Researcher: The target is a helix-turn-helix transcriptional regulator from Arcobacteraceae: MKKINQKNIKEILNCELATVSRYLSGKREIKLSSALKVSKKLNVPVDIFTNADTQMKYFGKSFINTNIPNTKENIKV

The starting binder is a nanobody: QLQLVESGGGLVQAGGSMRLSCAASRNVAFFSVGWHRQAPGKQRELVAKGLYGITEYADSVKGRFTISRDNTKNTVYLQMNSLKVEDTAVYYCAADDYLIGRRYWGQGTQVTVSS

In silico complex, binder last:
Amino acid sequence: MKKINQKNIKEILNCELATVSRYLSGKREIKLSSALKVSKKLNVPVDIFTNADTQMKYFGKSFINTNIPNTKENIKV
Amino acid sequence: QLQLVESGGGLVQAGGSMRLSCAASRNVAFFSVGWHRQAPGKQRELVAKGLYGITEYADSVKGRFTISRDNTKNTVYLQMNSLKVEDTAVYYCAADDYLIGRRYWGQGTQVTVSS
Repeated sequence: MKKINQKNIKEILNCELATVSRYLSGKREIKLSSALKVSKKLNVPVDIFTNADTQMKYFGKSFINTNIPNTKENIKV
Repeated sequence: QLQLVESGGGLVQAGGSMRLSCAASRNVAFFSVGWHRQAPGKQRELVAKGLYGITEYADSVKGRFTISRDNTKNTVYLQMNSLKVEDTAVYYCAADDYLIGRRYWGQGTQVTVSS
């Protein structure tokens, strides 16, 4: 089982840890091109940013249980 | 191997709305799907793309355009609201198989926004 942390993503995206946390919780939308860059460099599924099960697998916890404006009807693709 | 067919384009007044559709010949659930546009004399540019609920929009359309898809119909949509004359272009559906690095294009549909 491969394990990653938020610092791995911070270094790839050249951003602050707070921004990475917001991406993982859904409080801030990540661009698809950035998500694909992370997925390629860390060899993780691209849905690491939107799927709680994927987060549990690769981080050991999920960040999506925070209060975010997310509904099933708001499916972007 | 994968055909994409756009529909829904036409003439609309500025401030109006329009919805484009893109029918895929097979399942594109694992593809990054999106829309590009090309105005006369300009290079083709990304408008919107998405995969697994993760989206990306050109700054010029953010807040006005919404990409979506219906995987049960193998169809990708672009809802365009608050249209401006500068949105006039041929709009192309695209699907990227990023695993093999191949992109597929539709034939395009004309959108013309009149003032």

How does it sit, numbering each chain sequentially rather than by an antibody scheme?

Modeller: All structures and binding effects here are computed predictions, not measurements. CDR2 dominates, on a mostly helical patch. Binder I54 lies against target I30, L32, A35, V46 and T50, while binder K49, L51 and Y52 extend the packing. Binder Y52, G53, T55 and E56 supply hydrogen bonds. In CDR3, Y98 meets target L36, and framework I67 and R69 touch target V77.

Researcher: Binder G50 grazes target L32 and V77, while Y52 rests on target V46 and D47 and hydrogen-bonds through its backbone to T50. Is binding lost with G50->I + Y52->S?

Modeller: Yes, predicted binding declines, and no reliable pose emerges. Losing the aromatic packing may hurt, but the substitutions cannot be judged separately.

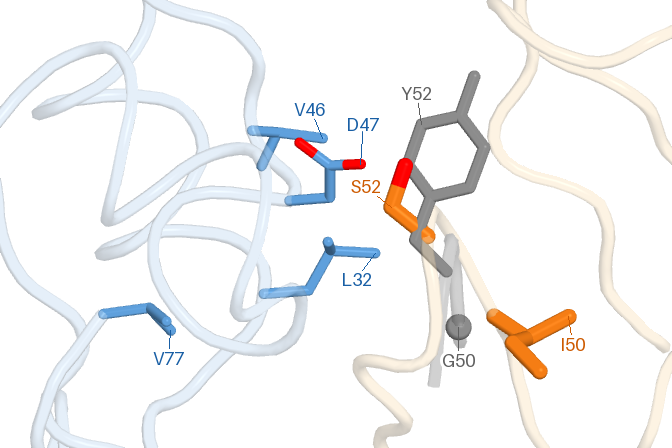
G50->I + Y52->S, with old side chains gray, new ones orange, and target L32, V46, D47 and V77 blue. These views use one predicted model apiece and draw its polar contacts as dashes; the discussion ignores those that don't recur across predictions.

Researcher: Is I54->Y, amid target I30, L32, A35, V46 and T50, an upgrade over the start?

Modeller: No, it's a large predicted downgrade, with no dependable placement. Tyrosine is probably too bulky for this mostly nonpolar spot.

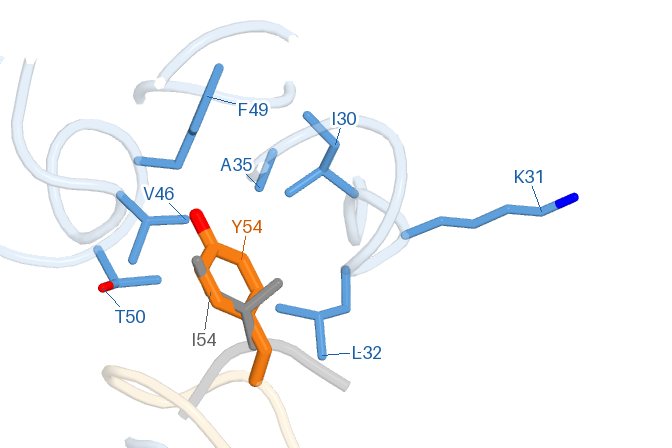
I54->Y among target I30, L32, A35, V46 and T50.

Researcher: Binder L51 touches target L32 and V46. Predict the consequence of L51->W for engagement.

Modeller: Probably much weaker engagement. The pose becomes uncertain, perhaps because the double ring cannot fit where leucine does.

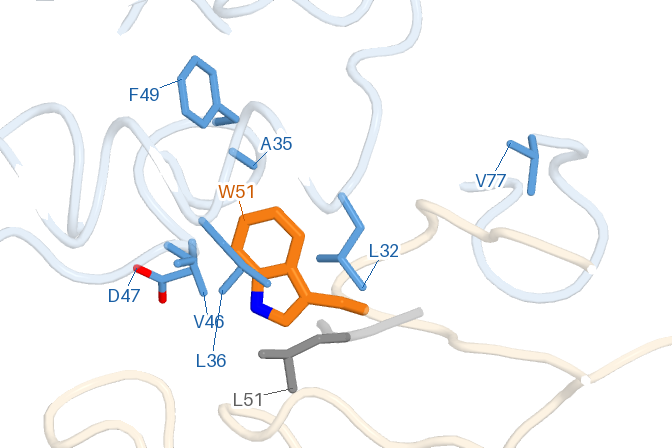
L51->W near target L32, A35, L36 and V46.

Researcher: F30, in CDR1, has no consistent target contact. With F30->N, does the binder become less sticky?

Modeller: No, it's predicted to become stickier, and this is now the working design. Asparagine has no consistent contact either, so the contacts don't explain the gain.

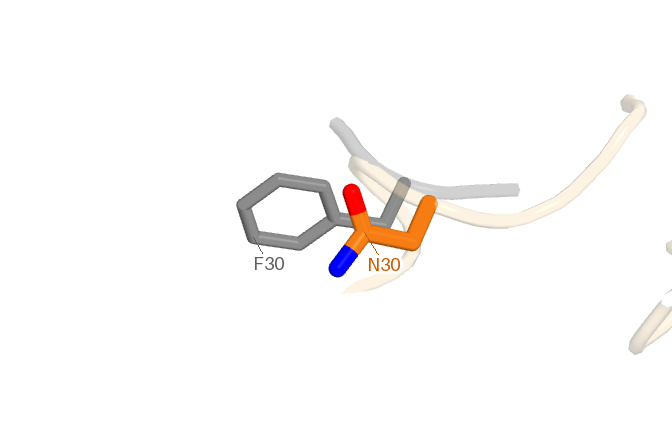
F30->N, with no target residue near enough to show.

Researcher: Binder S32, also in CDR1, just brushes target L32. Is binding lost with S32->R?

Modeller: Yes, predicted binding falls sharply, leaving no trustworthy pose. A long, charged side chain probably fits poorly beside the target's leucines.

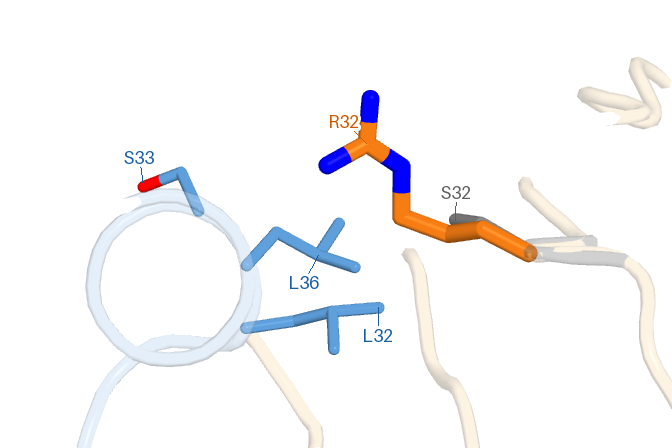
S32->R laid onto the earlier design's pose, beside target L32, S33 and L36.

Researcher: Is I54->V, trimming the residue between target I30, L32, A35, V46 and T50, an upgrade over the working design?

Modeller: No, it's a steep downgrade in the prediction. Valine keeps only target L32. It is just one carbon smaller, which suggests that this site needs isoleucine's full reach.

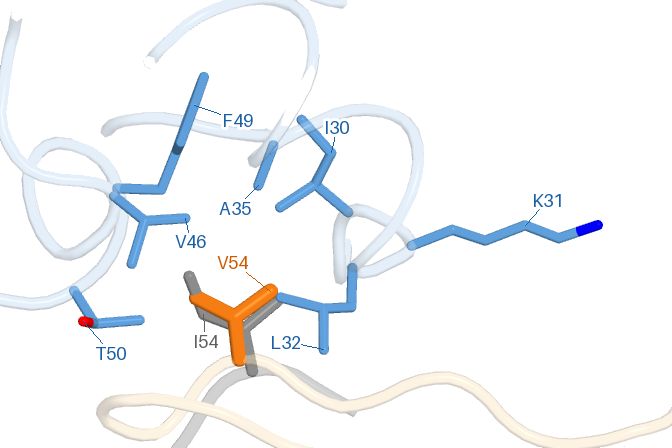
I54->V among target I30, L32, A35, V46 and T50.

Researcher: Binder E56 leans on target K31 and hydrogen-bonds to the backbone of L32 and S33, plus the S33 side chain. Predict the consequence of E56->D.

Modeller: Probably far weaker engagement, without a settled pose. Aspartate keeps the charge but is likely too short to make the same bonds.

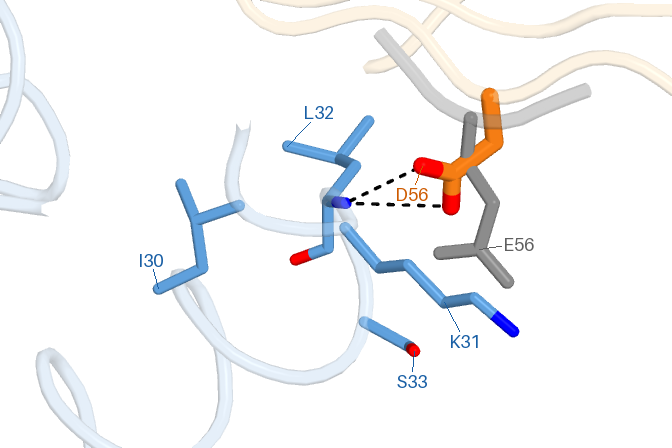
E56->D beside target K31, L32 and S33.

Researcher: Binder Y52 contacts target V46, D47 and T50. Does Y52->L make the binder less sticky?

Modeller: Yes, it's expected to be less sticky. Leucine still meets target V46 and D47, but the hydrogen bond to T50 gives way to a backbone pairing with target V77. Binder T55 also loses its backbone bond to target L32, so the ring may help position the loop.

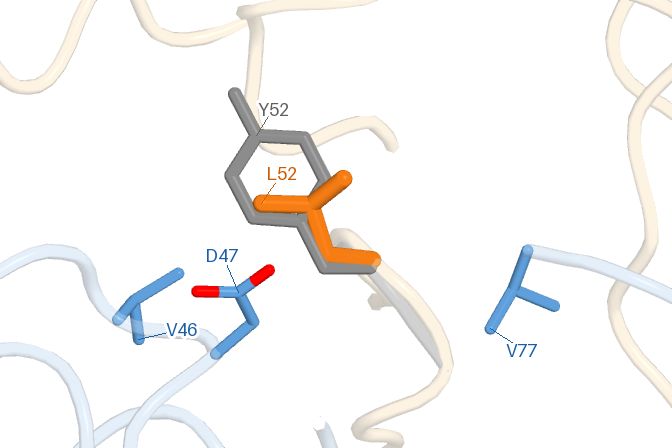
Y52->L with target V46, D47 and V77.

Researcher: Back at binder S32, with its faint touch on target L32, is binding lost with S32->L?

Modeller: Yes, computed binding drops heavily, and the placement is unclear. Being nonpolar seems insufficient here, and leucine's shape may not fit.

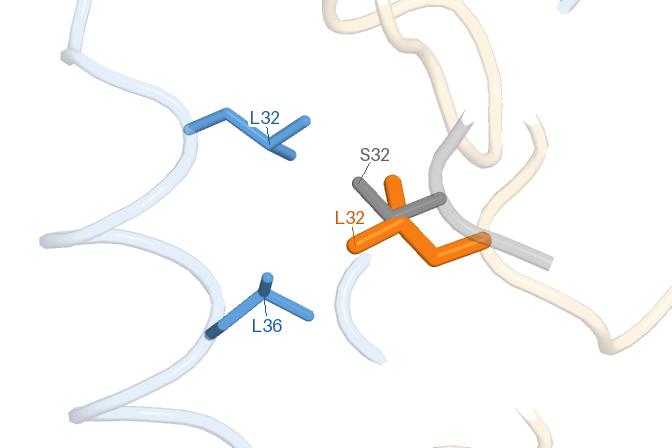
S32->L near target L32 and L36.

Researcher: Binder I54 fills the nonpolar patch and E56 bonds to target L32 and S33. Is I54->L + E56->Q an upgrade?

Modeller: No, it's a major predicted downgrade, lacking a credible pose. Leucine moves the branch point, while glutamine removes the charge and swaps an acceptor for a donor. Either or both could be responsible.

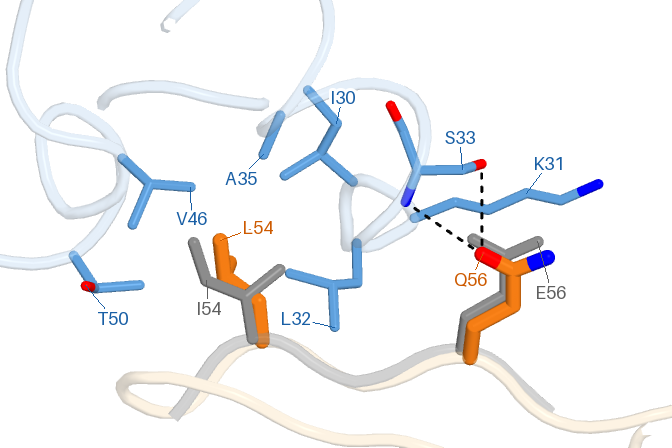
I54->L + E56->Q with target I30, K31, L32, S33 and V46.

Researcher: At those same packing and hydrogen-bonding positions, predict the consequence of I54->V + E56->L.

Modeller: Probably much weaker engagement, again with no clear pose. Valine is already costly alone. Leucine's side chain cannot hydrogen-bond, though its share of the loss is unknown.

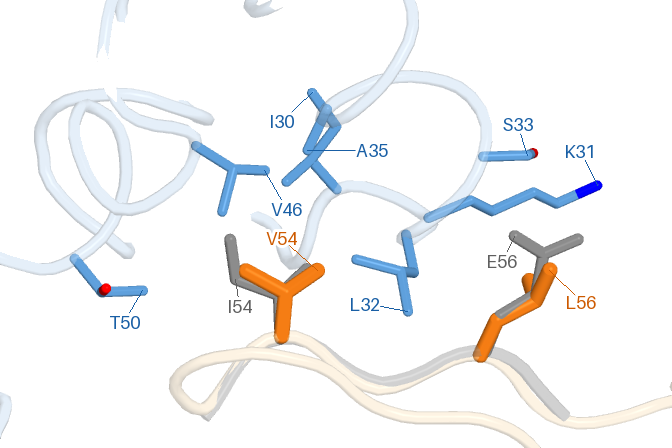
I54->V + E56->L laid onto the earlier design's pose, with target I30, K31, L32, S33 and V46.

Researcher: Binder Y98 rests against target L36. With Y98->W, does the binder become less sticky?

Modeller: Yes, less sticky, as modelled. Tryptophan still meets target L36, so the contacts give no clear reason for the decline.

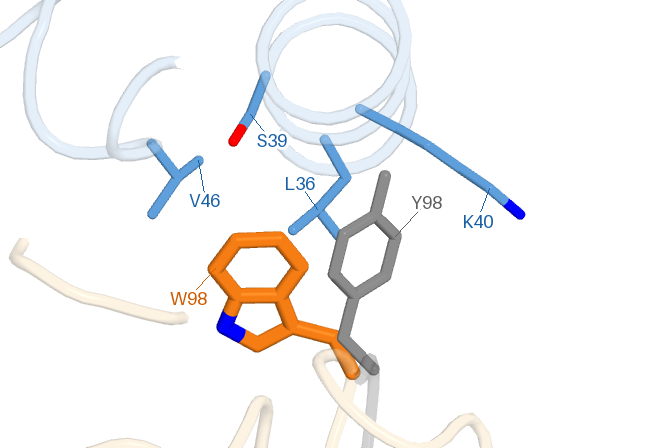
Y98->W near target L36, S39, K40 and V46.

Researcher: Binder K49 lies against target L32. Is binding lost with K49->W?

Modeller: Yes, a large loss is predicted, and the binder has no convincing placement. A rigid ring may crowd a space that flexible lysine can follow.

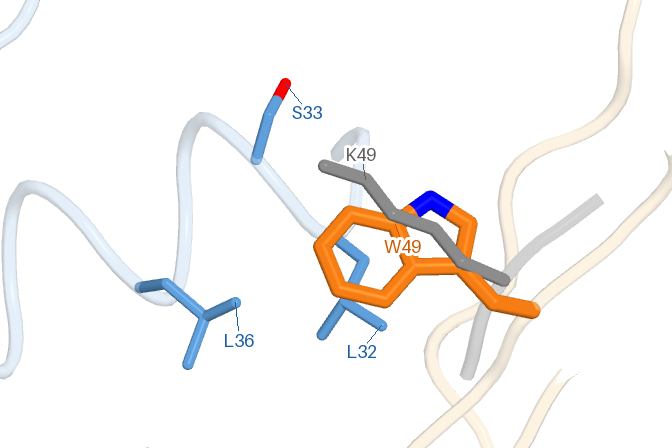
K49->W beside target L32, S33 and L36.

Researcher: The working design still carries only F30->N. Is S32->I, replacing the serine that skims target L32, an upgrade?

Modeller: Yes, it's a predicted upgrade and becomes the working design. Binder I32 packs against both target L32 and L36. Given leucine's result, branching close to the backbone probably puts the nonpolar bulk where it fits.

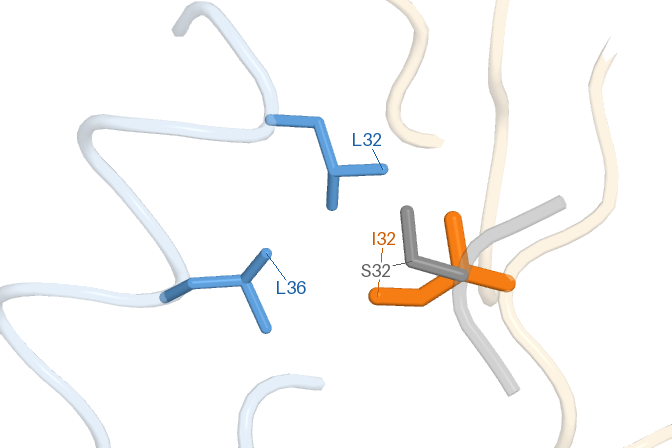
S32->I with target L32 and L36.

Researcher: With binder I32 now touching both leucines, predict the consequence of I32->V.

Modeller: Probably weaker engagement, so isoleucine stays. Valine holds target L36 but loses target L32, apparently being too short to span them. A new hydrogen bond from binder K49 to target S33 does not make up the difference.

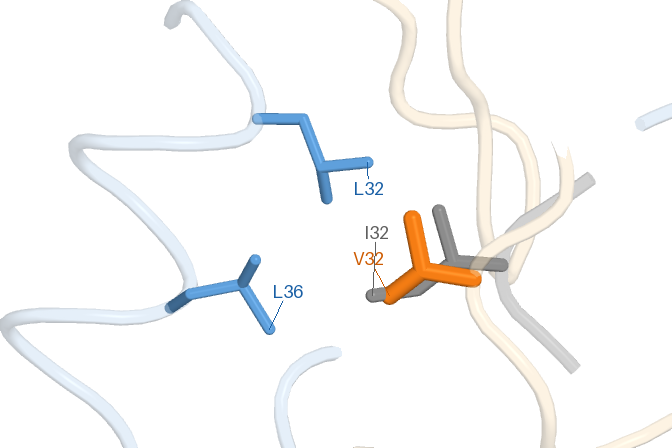
I32->V with target L32 and L36.

Researcher: Binder F31, in CDR1, has no lasting target contact, and G50 only grazes target L32. Does F31->L + G50->Y make the binder less sticky?

Modeller: No, it's predicted to be stickier, and both substitutions join the working design. Binder L31 still lacks a lasting contact, and Y50 only grazes target L32. The contacts leave the gain unexplained, and neither substitution can take sole credit.

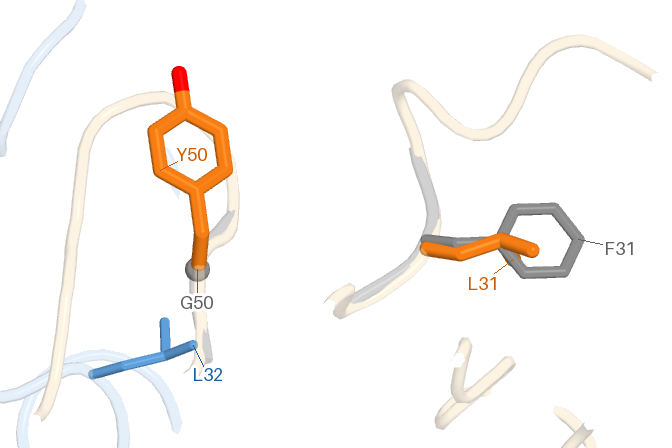
F31->L + G50->Y with target L32.

Researcher: Binder T55 pairs backbone to backbone with target L32. Is binding lost with T55->F?

Modeller: No, predicted binding is about the same, and the working design keeps threonine. The bond survives, presumably because it needs no particular side chain. The ring adds packing against target K72 and E73 without evident benefit.

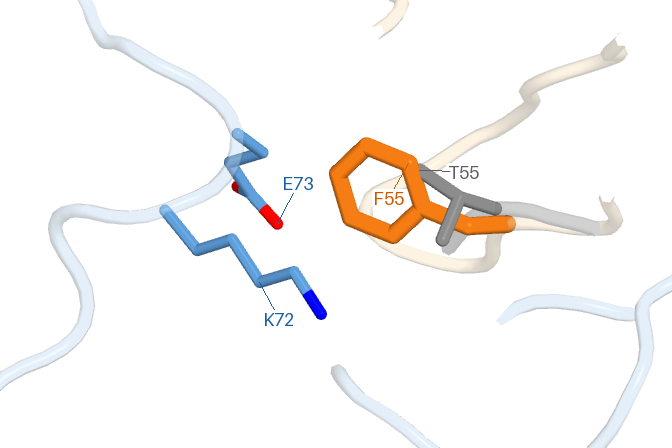
T55->F near target K72 and E73, with the old binder laid onto the new pose.

Researcher: Which design ranks highest overall?

Modeller: The one carrying F30->N + F31->L + S32->I + G50->Y: QLQLVESGGGLVQAGGSMRLSCAASRNVANLIVGWHRQAPGKQRELVAKYLYGITEYADSVKGRFTISRDNTKNTVYLQMNSLKVEDTAVYYCAADDYLIGRRYWGQGTQVTVSS

Its predicted binding is far better than the starting design's, with moderate confidence in the interface.

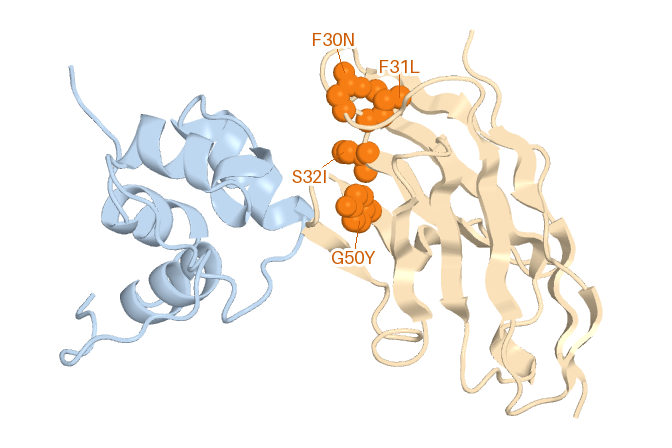
The final complex, with the target pale blue, the binder pale orange and side chains that differ from the start as orange spheres.

Researcher: What does this target want from a binder?

Modeller: The predictions favor closely fitted nonpolar packing around target L32, L36 and V46, edged by hydrogen bonds to target L32 and S33. On the binder, that means isoleucine at 32 and 54, glutamate's reach at 56, and keeping K49, L51, Y52 and Y98. Position 55 bonds through its backbone and tolerates phenylalanine. Binder N30, and L31 together with Y50, are favored for unclear reasons.

The predictions argue against tryptophan at binder 49, 51 or 98, tyrosine at 54, leucine at 52, and arginine or leucine at 32. They also discourage shortening binder I32, I54 or E56, where even one carbon matters.